Mutating a minibinder against a pyridoxamine 5'-phosphate oxidase domain protein

The target was a pyridoxamine 5'-phosphate oxidase N-terminal domain-containing protein.

Target sequence: MPYALEDLARLIAKHNFCVLATQGLRGPHVAGVGYFARGLELYIPTSAKTVKARNVRRDPRVAVHIPVPWPLIPAPMKSIQFRGNAEILPINDASANEALEHSSFLMRRVMRRLVKNVDTEVWGENIWIQVRPTKRIETFMIGVPSTTIFRDESKALLHFEVP

Starting binder sequence: MSLEEEIKFFRGILAVLGARLIYLKADPKTTIKEIQKVYKAYYKAEQIYIMLVSEKRDLLDGDEDDDDDN

Modelled complex:
Amino acid sequence: MPYALEDLARLIAKHNFCVLATQGLRGPHVAGVGYFARGLELYIPTSAKTVKARNVRRDPRVAVHIPVPWPLIPAPMKSIQFRGNAEILPINDASANEALEHSSFLMRRVMRRLVKNVDTEVWGENIWIQVRPTKRIETFMIGVPSTTIFRDESKALLHFEVP
Amino acid sequence: MSLEEEIKFFRGILAVLGARLIYLKADPKTTIKEIQKVYKAYYKAEQIYIMLVSEKRDLLDGDEDDDDDN
């Protein structure tokens, strides 16, 4: 049974950590971030004062790398990556909060505490960065049986076109 | 809870879960499922910890960028 874009969306939603690359004035910037997924859209809660938030306001072009570990075995890390466009949303955005509410209990609890923590001199305004993939999502070790990859390692890399 | 307090909290969680993994691995009666459950919790807590530390760094980088842009 072929691995479809819907299967990939479900896998993305089961994870909550990625690396976000943004366009900085002095060159590329990267940050490890938490995210909540709804379909293929990622919602990243952060402070408006962060470099990544200011970069997105200036230039919506971003890239994302999602590491997907193997449980309990020392194997090459699986991954999902893509280029995308980002948008700043207010902290009360309905779609972002829906994505948060469908995440794990631990992640909901942590993110609610971070979002509710008000220290205007240090933290600044809480916002969401929404990321939408463009063109295609690239994967490593996902959507292909391990036996196939053992026979031909070049088949470990796939593309999934996005609508 | 402040960002620093959350970082300390998750550092503590990682220490407790790490010690539990060591204990479970040392006990020959421990099942694979018991290890998997604690490892899964450890992995999730570790990602939260990294996310919090990265947020703190990104806030500090923002202060430096403001200074440089002046």
């Amino acid at each position: 049974m072929p691995y479809a874009l819907e299967d990939l969306a479900r896998l993305i939603a089961k994870h909550n950590f990625c690396v976000l690359a943004t366009q900085g004035l002095r060159g590329p910037h990267v940050a490890g971030v938490g995210y909540f997924a709804r379909g293929l859209e990622l919602y990243i809660p952060t402070s408006a004062k962060t470099v990544k938030a200011r970069n997105v306001r200036r230039d919506p072009r971003v890239a994302v790398h999602i590491p997907v570990p193997w449980p309990l075995i020392p194997a090459p890390m699986k991954s999902i990556q893509f280029r995308g466009n980002a948008e700043i949303l207010p902290i009360n955005d309905a779609s972002a909060n829906e994505a948060l509410e469908h995440s794990s209990f631990l992640m909901r609890r942590v993110m609610r505490r971070l979002v509710k923590n008000v220290d205007t001199e240090v933290w600044g305004e809480n916002i969401w960065i929404q990321v939408r993939p463009t063109k295609r999502i690239e994967t490593f070790m996902i959507g292909v049986p391990s036996t196939t990859i053992f026979r031909d390692e070049s088949k470990a890399l796939l593309h999934f076109e996005v609508p | 809870m402040s960002l620093e307090e959350e970082i300390k909290f998750f550092r503590g969680i990682l220490a407790v879960l790490g010690a539990r993994l060591i204990y479970l691995k040392a006990d020959p009666k421990t099942t694979i499922k018991e290890i998997q459950k604690v490892y899964k919790a450890y992995y999730k807590a570790e990602q939260i910890y990294i996310m919090l530390v990265s947020e703190k760094r990104d806030l500090l980088d923002g202060d430096e960028d403001d200074d440089d842009d002046n």

All structures and effects on binding described here were computed predictions, and none was measured.

The first candidate carried Y43R and M51K, and predicted binding was greatly reduced. In the starting binder, Tyr43 lay against target Pro69, and Met51 against target Val33, Gly34 and Met111. The mutant could not be placed reliably. Putting positive charges on these nonpolar contacts was probably costly, although the two effects could not be separated.

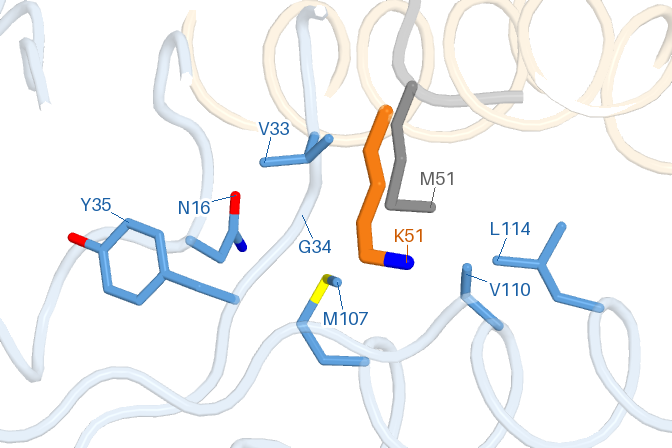
M51K near target Val33, Gly34 and Met107, with the old side chain in gray, the new one in orange and target residues in blue. The close-ups each come from a single predicted structure, whose polar contacts are dashed; the discussion ignores those that don't recur across predictions.

D61M and D65Q, also made on the starting design, left predicted binding essentially unchanged. Binder Met61 rested on target His29, which the aspartate had only grazed, while Gln65 traded a salt bridge with target Arg26 for packing on Val51. This end of the binder's second helix appeared permissive, but the starting design remained the best so far.

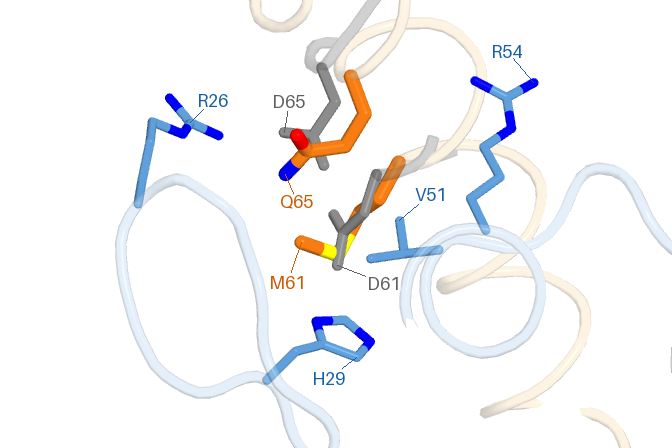
D65Q and D61M beside target Arg26, His29, Val51 and Arg54.

The pair E6D and E55P was predicted to be damaging. Binder Glu6 had formed a salt bridge with target Arg113. Glu55 had hydrogen-bonded to target Thr46 and the Ser47 backbone, paired with Lys52 and packed on Trp123. No dependable binding pose emerged for the mutant. Proline cannot make those polar contacts and tends to disrupt a helix, which made it the likelier cause.

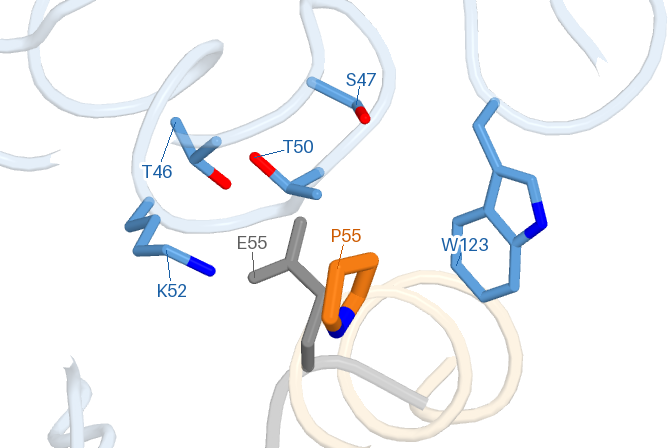
E55P among target Thr46, Ser47, Lys52 and Trp123.

K44D with D65Y was predicted to be tolerated, without an advantage. Binder position 44 only brushed the target, at Ser104 before the charge reversal and Met107 after it. Tyr65 gave up the salt bridge to target Arg26, suggesting again that this ion pair contributed little.

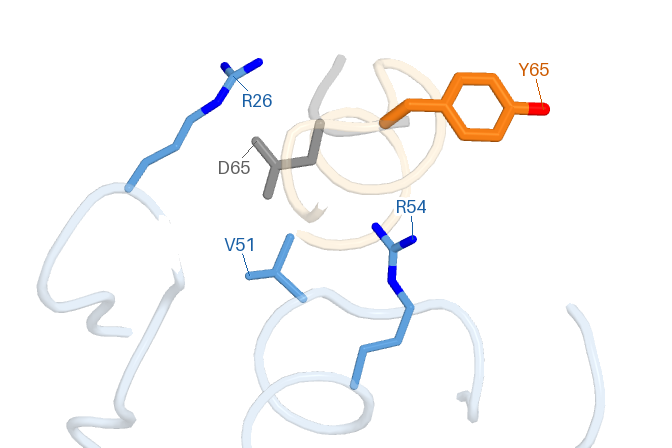
D65Y near target Arg26, Val51 and Arg54.

Combining I48Y and D66Q made no appreciable difference to predicted binding. Binder Tyr48 covered the same target residues as the isoleucine, Leu106, Met107 and Val110, and Gln66 settled more closely on target Arg54. That hydrophobic helix face seemed to have room for an aromatic ring without rewarding it.

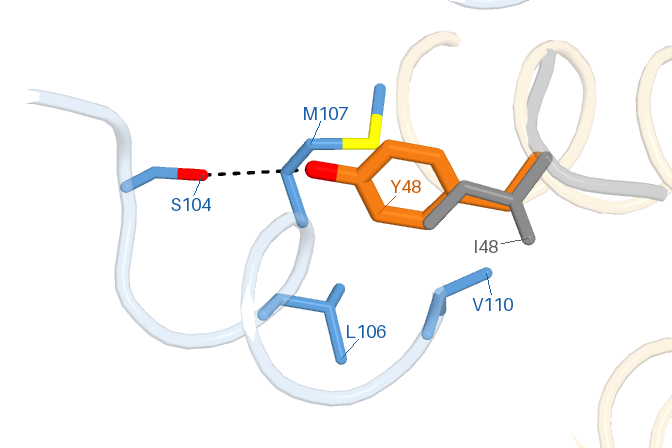
I48Y against target Leu106, Met107 and Val110.

Predicted binding was also unchanged with M1K and E6Q. Binder Met1 had scarcely reached target Asn117, whereas Lys1 lay against Arg113. Gln6 still packed on that arginine but could no longer form a salt bridge, so the charge at binder position 6 looked dispensable.

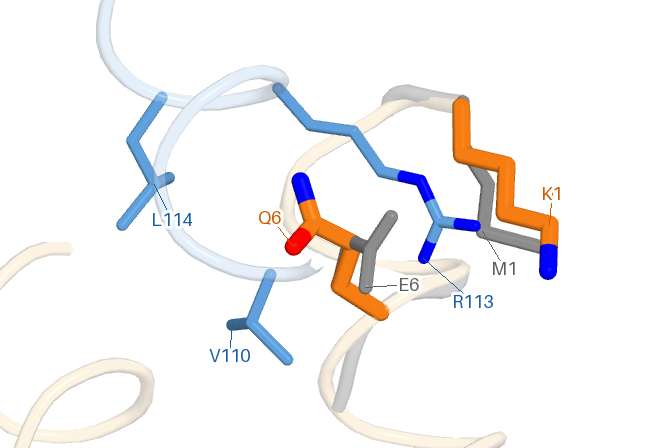
E6Q and M1K near target Val110, Arg113 and Leu114.

The candidate with F9E and E55S was inferior by the score. Binder Phe9 had made only a glancing contact with target Arg113, while Glu55 had engaged target Thr46, Ser47, Lys52 and Trp123. The mutant's position on the target was uncertain. Serine, like proline, may have been too short to fill the site at position 55, though a contribution from F9E could not be excluded.

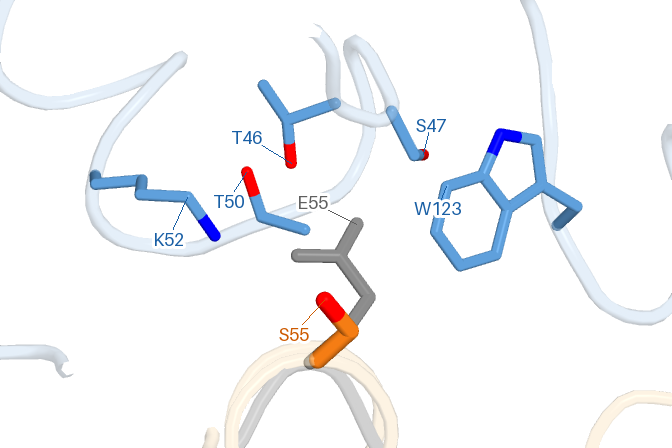
E55S with target Thr46, Ser47, Lys52 and Trp123.

E6K and L52I together were predicted to be tolerated. Binder Lys6 lost the salt bridge with target Arg113, and Ile52 lost the leucine's packing on target Leu114. Elsewhere, binder Lys44 gained a hydrogen bond to target Asn16, while Phe10 and Tyr39 lost packing contacts. The contacts did not explain why these losses cost so little, and the starting design was retained.

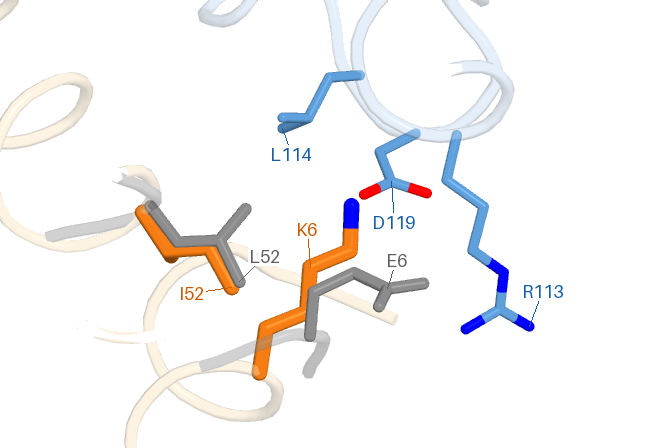
E6K and L52I near target Arg113, Leu114 and Asp119.

I35K and E55W gave a predicted gain. Binder Lys35 largely withdrew from target Leu72, on which the isoleucine had packed. Trp55 exchanged the glutamate's polar network for packing against target Pro45, Met111, Leu114, Val115 and Trp123. The binder shifted, bringing its Tyr43 onto target His15 and its Phe10 onto Leu106 while some other contacts lapsed. Filling a hydrophobic pocket with the large indole ring was the most plausible source of the gain, though it was not tested alone. This became the best design so far.

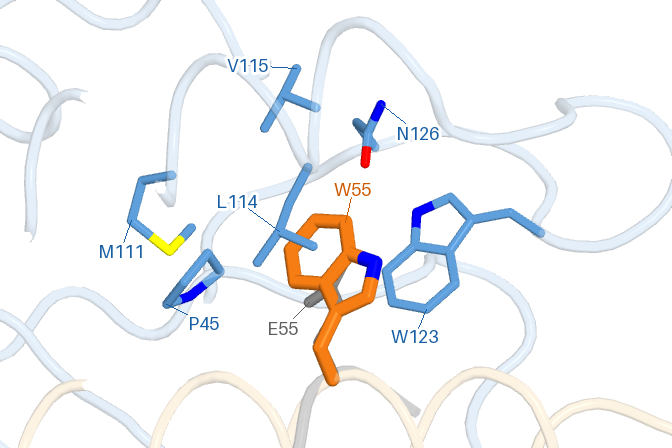
E55W among target Pro45, Met111, Leu114, Val115 and Trp123, with the old binder superimposed on the new pose.

Adding G62I and D67G to that design improved predicted binding further. Binder Gly62 had only skimmed target Lys49 and Arg54, but Ile62 packed on Ser47, Lys49 and Trp123. Position 67 made little contact as either residue. The new side chain probably helped by covering the tryptophan and the aliphatic part of the lysine. Both mutations were carried forward.

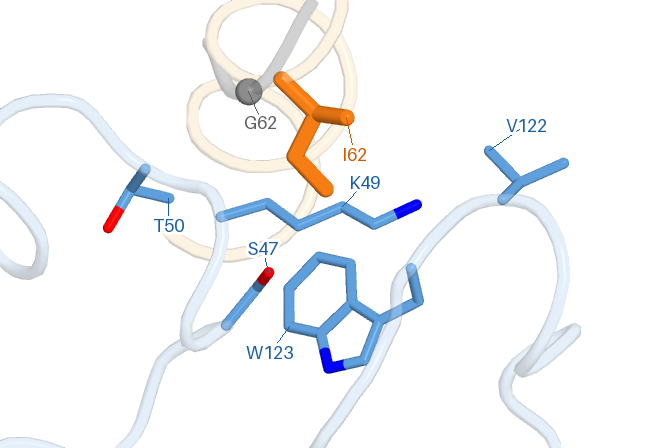
G62I beside target Ser47, Lys49 and Trp123.

Y39S and S54D produced a large predicted loss against the new best design. Binder Ser39 replaced the tyrosine's packing on target Pro71 and Leu72 with a hydrogen bond to the Pro71 backbone. Asp54 packed on target Gly32 and hydrogen-bonded to its backbone, where the serine had made only light contact. Either the missing ring or a carboxylate pressed against the target's strand could have outweighed the new bonds.

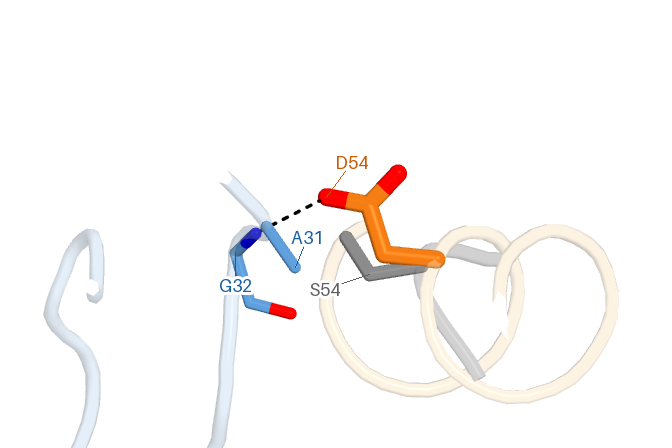
S54D near target Ala31 and Gly32, with the old binder superimposed on the new pose.

A candidate combining S54D, D66G and D68K was expected to reduce affinity. Binder Asp54 now hydrogen-bonded to the backbone of target Val33 and Gly34. Gly66 lost the aspartate's packing on target Val51 and salt bridge with Arg54, although the backbone of Lys68 bonded to that arginine. Aspartate at position 54 again accompanied a loss, possibly because shielding its charge from water cost more than its hydrogen bonds returned.

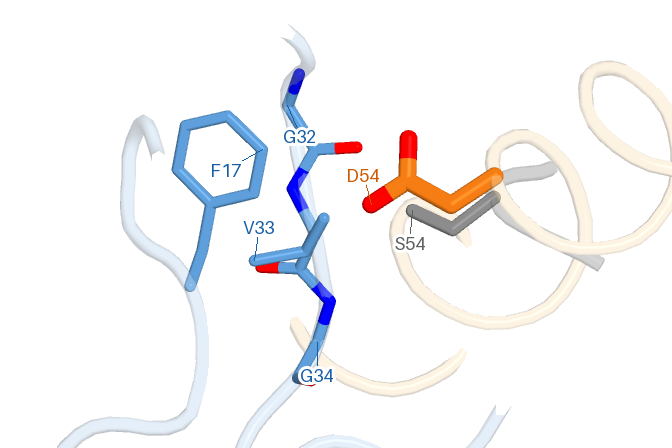
S54D alongside target Phe17, Gly32, Val33 and Gly34.

The triple mutation I50L, L52F and K56Y was predicted to be advantageous. Binder Leu50 kept the contact with target Phe17, and position 56 had no persistent contact before or after. Phe52 extended the leucine's packing on target Val110 and Leu114 to Arg113. The binder's Met1 and Leu3 also engaged target Asn117, with Leu3 reaching Val118, while its Tyr43 left His15. Broader coverage of this target helix may have explained the gain. All three mutations entered the best design so far.

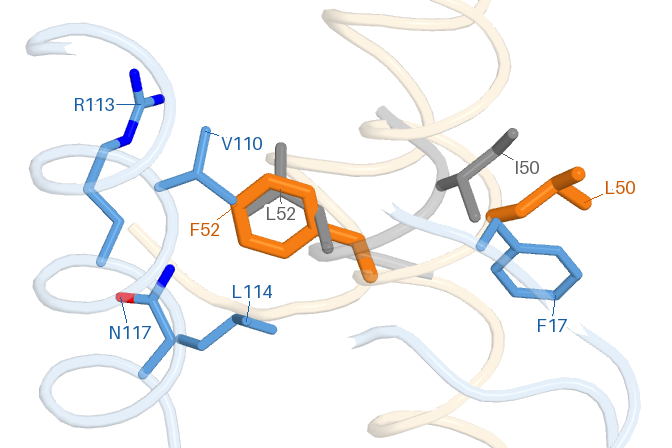
L52F and I50L with target Phe17, Val110, Arg113 and Leu114.

With L50I and I62L, predicted binding was sharply reduced. Binder Leu50 had packed on target Phe17 and Ile62 on target Lys49, and the mutant had no trustworthy pose. Isoleucine at position 50 had served in earlier designs, which cast some suspicion on I62L. The contacts offered no explanation for so large an effect from swapping isomers.

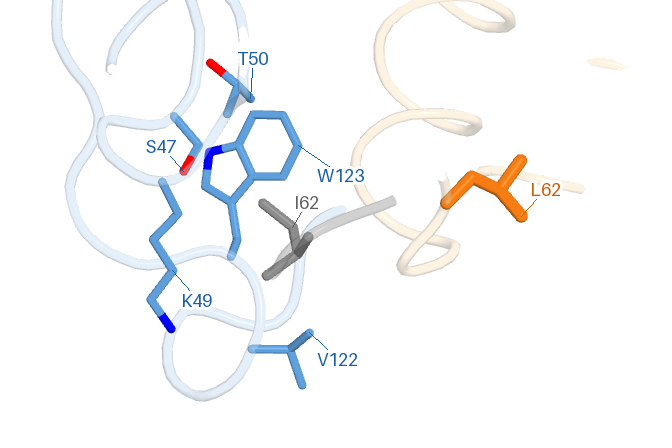
I62L near target Ser47, Lys49 and Trp123, with the variant superimposed on the earlier design's pose.

M1Y with M51Q was predicted to be very damaging. Binder Tyr1 packed on target Leu114 and Asn117, but the backbone hydrogen bond to Asn117 was gone, as were nearby contacts from binder Leu3 and Glu6. Gln51 touched target Met107 and Met111 while losing the methionine's contacts with Gly34 and Val110. As with lysine earlier, a polar group probably suited this nonpolar site poorly, though the disturbed N-terminus may also have mattered.

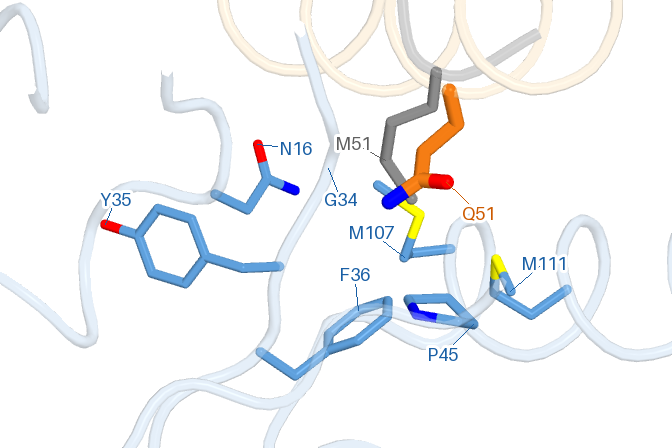
M51Q among target Gly34, Phe36, Met107 and Met111.

Y43I and D68K led to a large predicted loss. Binder Ile43 still packed on target Pro69, and Lys68 lost only faint contacts. Elsewhere the interface rearranged, with binder Lys44 losing its hydrogen bond to the target Lys14 backbone and Glu6 its bond to Asn117. The tyrosine may have helped to seat the helix, but the local contacts did not account for the size of the loss.

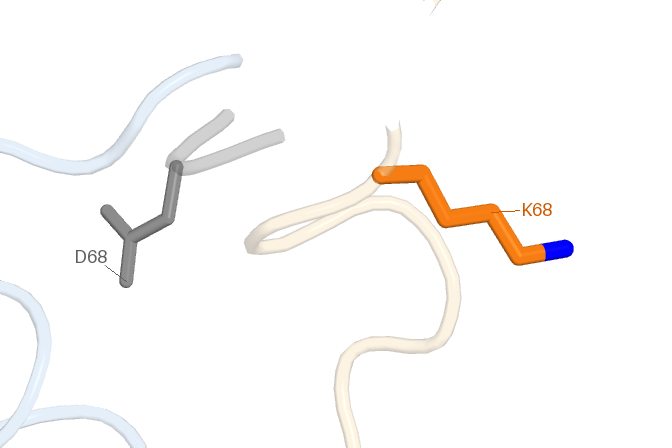
D68K, with the old binder superimposed on the new pose and no target residue close enough to be drawn.

Y39S paired with D63K was expected to enhance affinity. Binder Ser39 packed on target Pro71, whereas the tyrosine had lain on Leu72 and Ile73. Lys63 reached target Val122, probably using its long aliphatic stem, where the aspartate had only brushed Lys49. Neither mutation could be credited alone, but serine at position 39 was evidently acceptable here, which pointed toward S54D in their earlier pairing. This candidate became the best design so far.

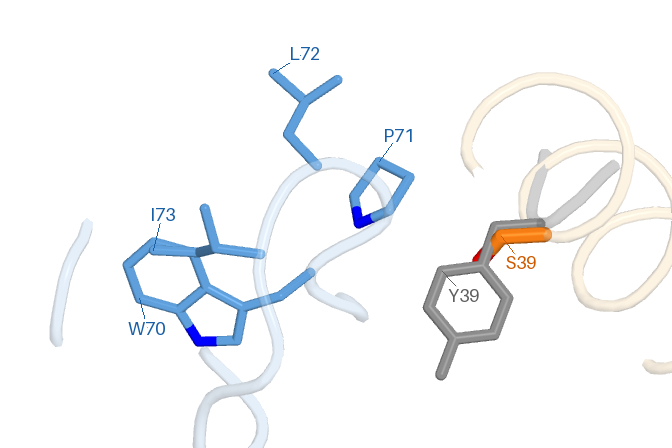
Y39S next to target Trp70, Pro71, Leu72 and Ile73.

S54D and L59Y, made on that design, reduced predicted binding. Binder Asp54 replaced the serine's hydrogen bond to the target Gly32 backbone with packing on Gly32 and Val33 and a salt bridge to Lys52. Tyr59 kept the leucine's contacts with target Val122 and Trp123. Even with an ion pair available, aspartate appeared to fit poorly against this strand.

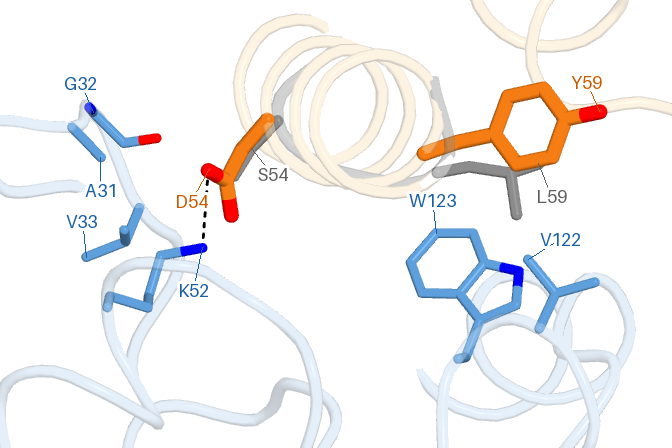
S54D and L59Y with target Gly32, Val33, Lys52, Val122 and Trp123.

L59Y with D68K was predicted to be tolerated but brought no gain, and was not kept. Binder Tyr59 spread from target Val122 and Trp123 onto Val118 and Asp119, while Lys68 hardly reached target Arg54. This neutral result suggested that S54D and Y43I had been mainly responsible for the losses in their pairings with these mutations.

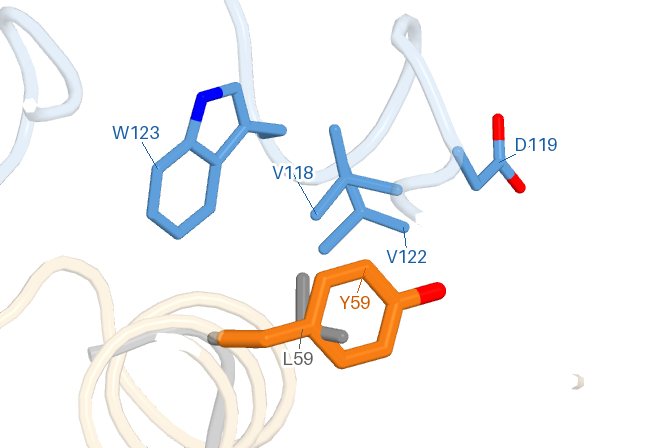
L59Y against target Val118, Asp119, Val122 and Trp123.

The best design overall carried I35K, Y39S, I50L, L52F, E55W, K56Y, G62I, D63K and D67G. It was far superior to the start by the score, and its interface was predicted with confidence.

Final binder sequence: MSLEEEIKFFRGILAVLGARLIYLKADPKTTIKEKQKVSKAYYKAEQIYLMFVSWYRDLLDIKEDDGDDN

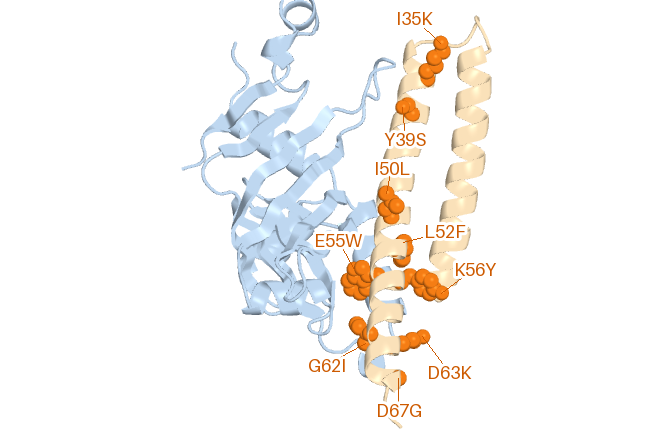
The final complex, with the target in pale blue, the binder in pale orange and side chains that differ from the start as orange spheres.

The predictions favored a binder whose second helix laid hydrophobic side chains along the target. At the center, they favored tryptophan at binder position 55, among target Pro45, Leu114, Val115, Val118 and Trp123, and methionine at 51, against Gly34, Met107 and Val110. Binder Ile48 and Phe52 covered the target helix from Leu106 to Leu114, and Leu50 met target Phe17. Binder Leu59, Ile62 and Lys63 extended the packing around target Val122 and Trp123, and tyrosine was tolerated at 48 and 59. Tyrosine was preferred at binder position 43, on target Pro69, and a small, neutral serine at 54, bonded to the target Gly32 backbone. Polar contacts lined the edges, including binder Lys44 with target Asn16 and Asp58 with target Lys52, though the salt bridges from binder positions 6 and 65 seemed optional.

The predictions disfavored candidates with aspartate at binder position 54, lysine or glutamine at 51, proline or serine at 55, arginine or isoleucine at 43, and the combined swap of L50I and I62L. Because mutations were always made together, these preferences remained inferences. Overall, the predictions favored filling the target's nonpolar sites over adding hydrogen bonds or charges within them.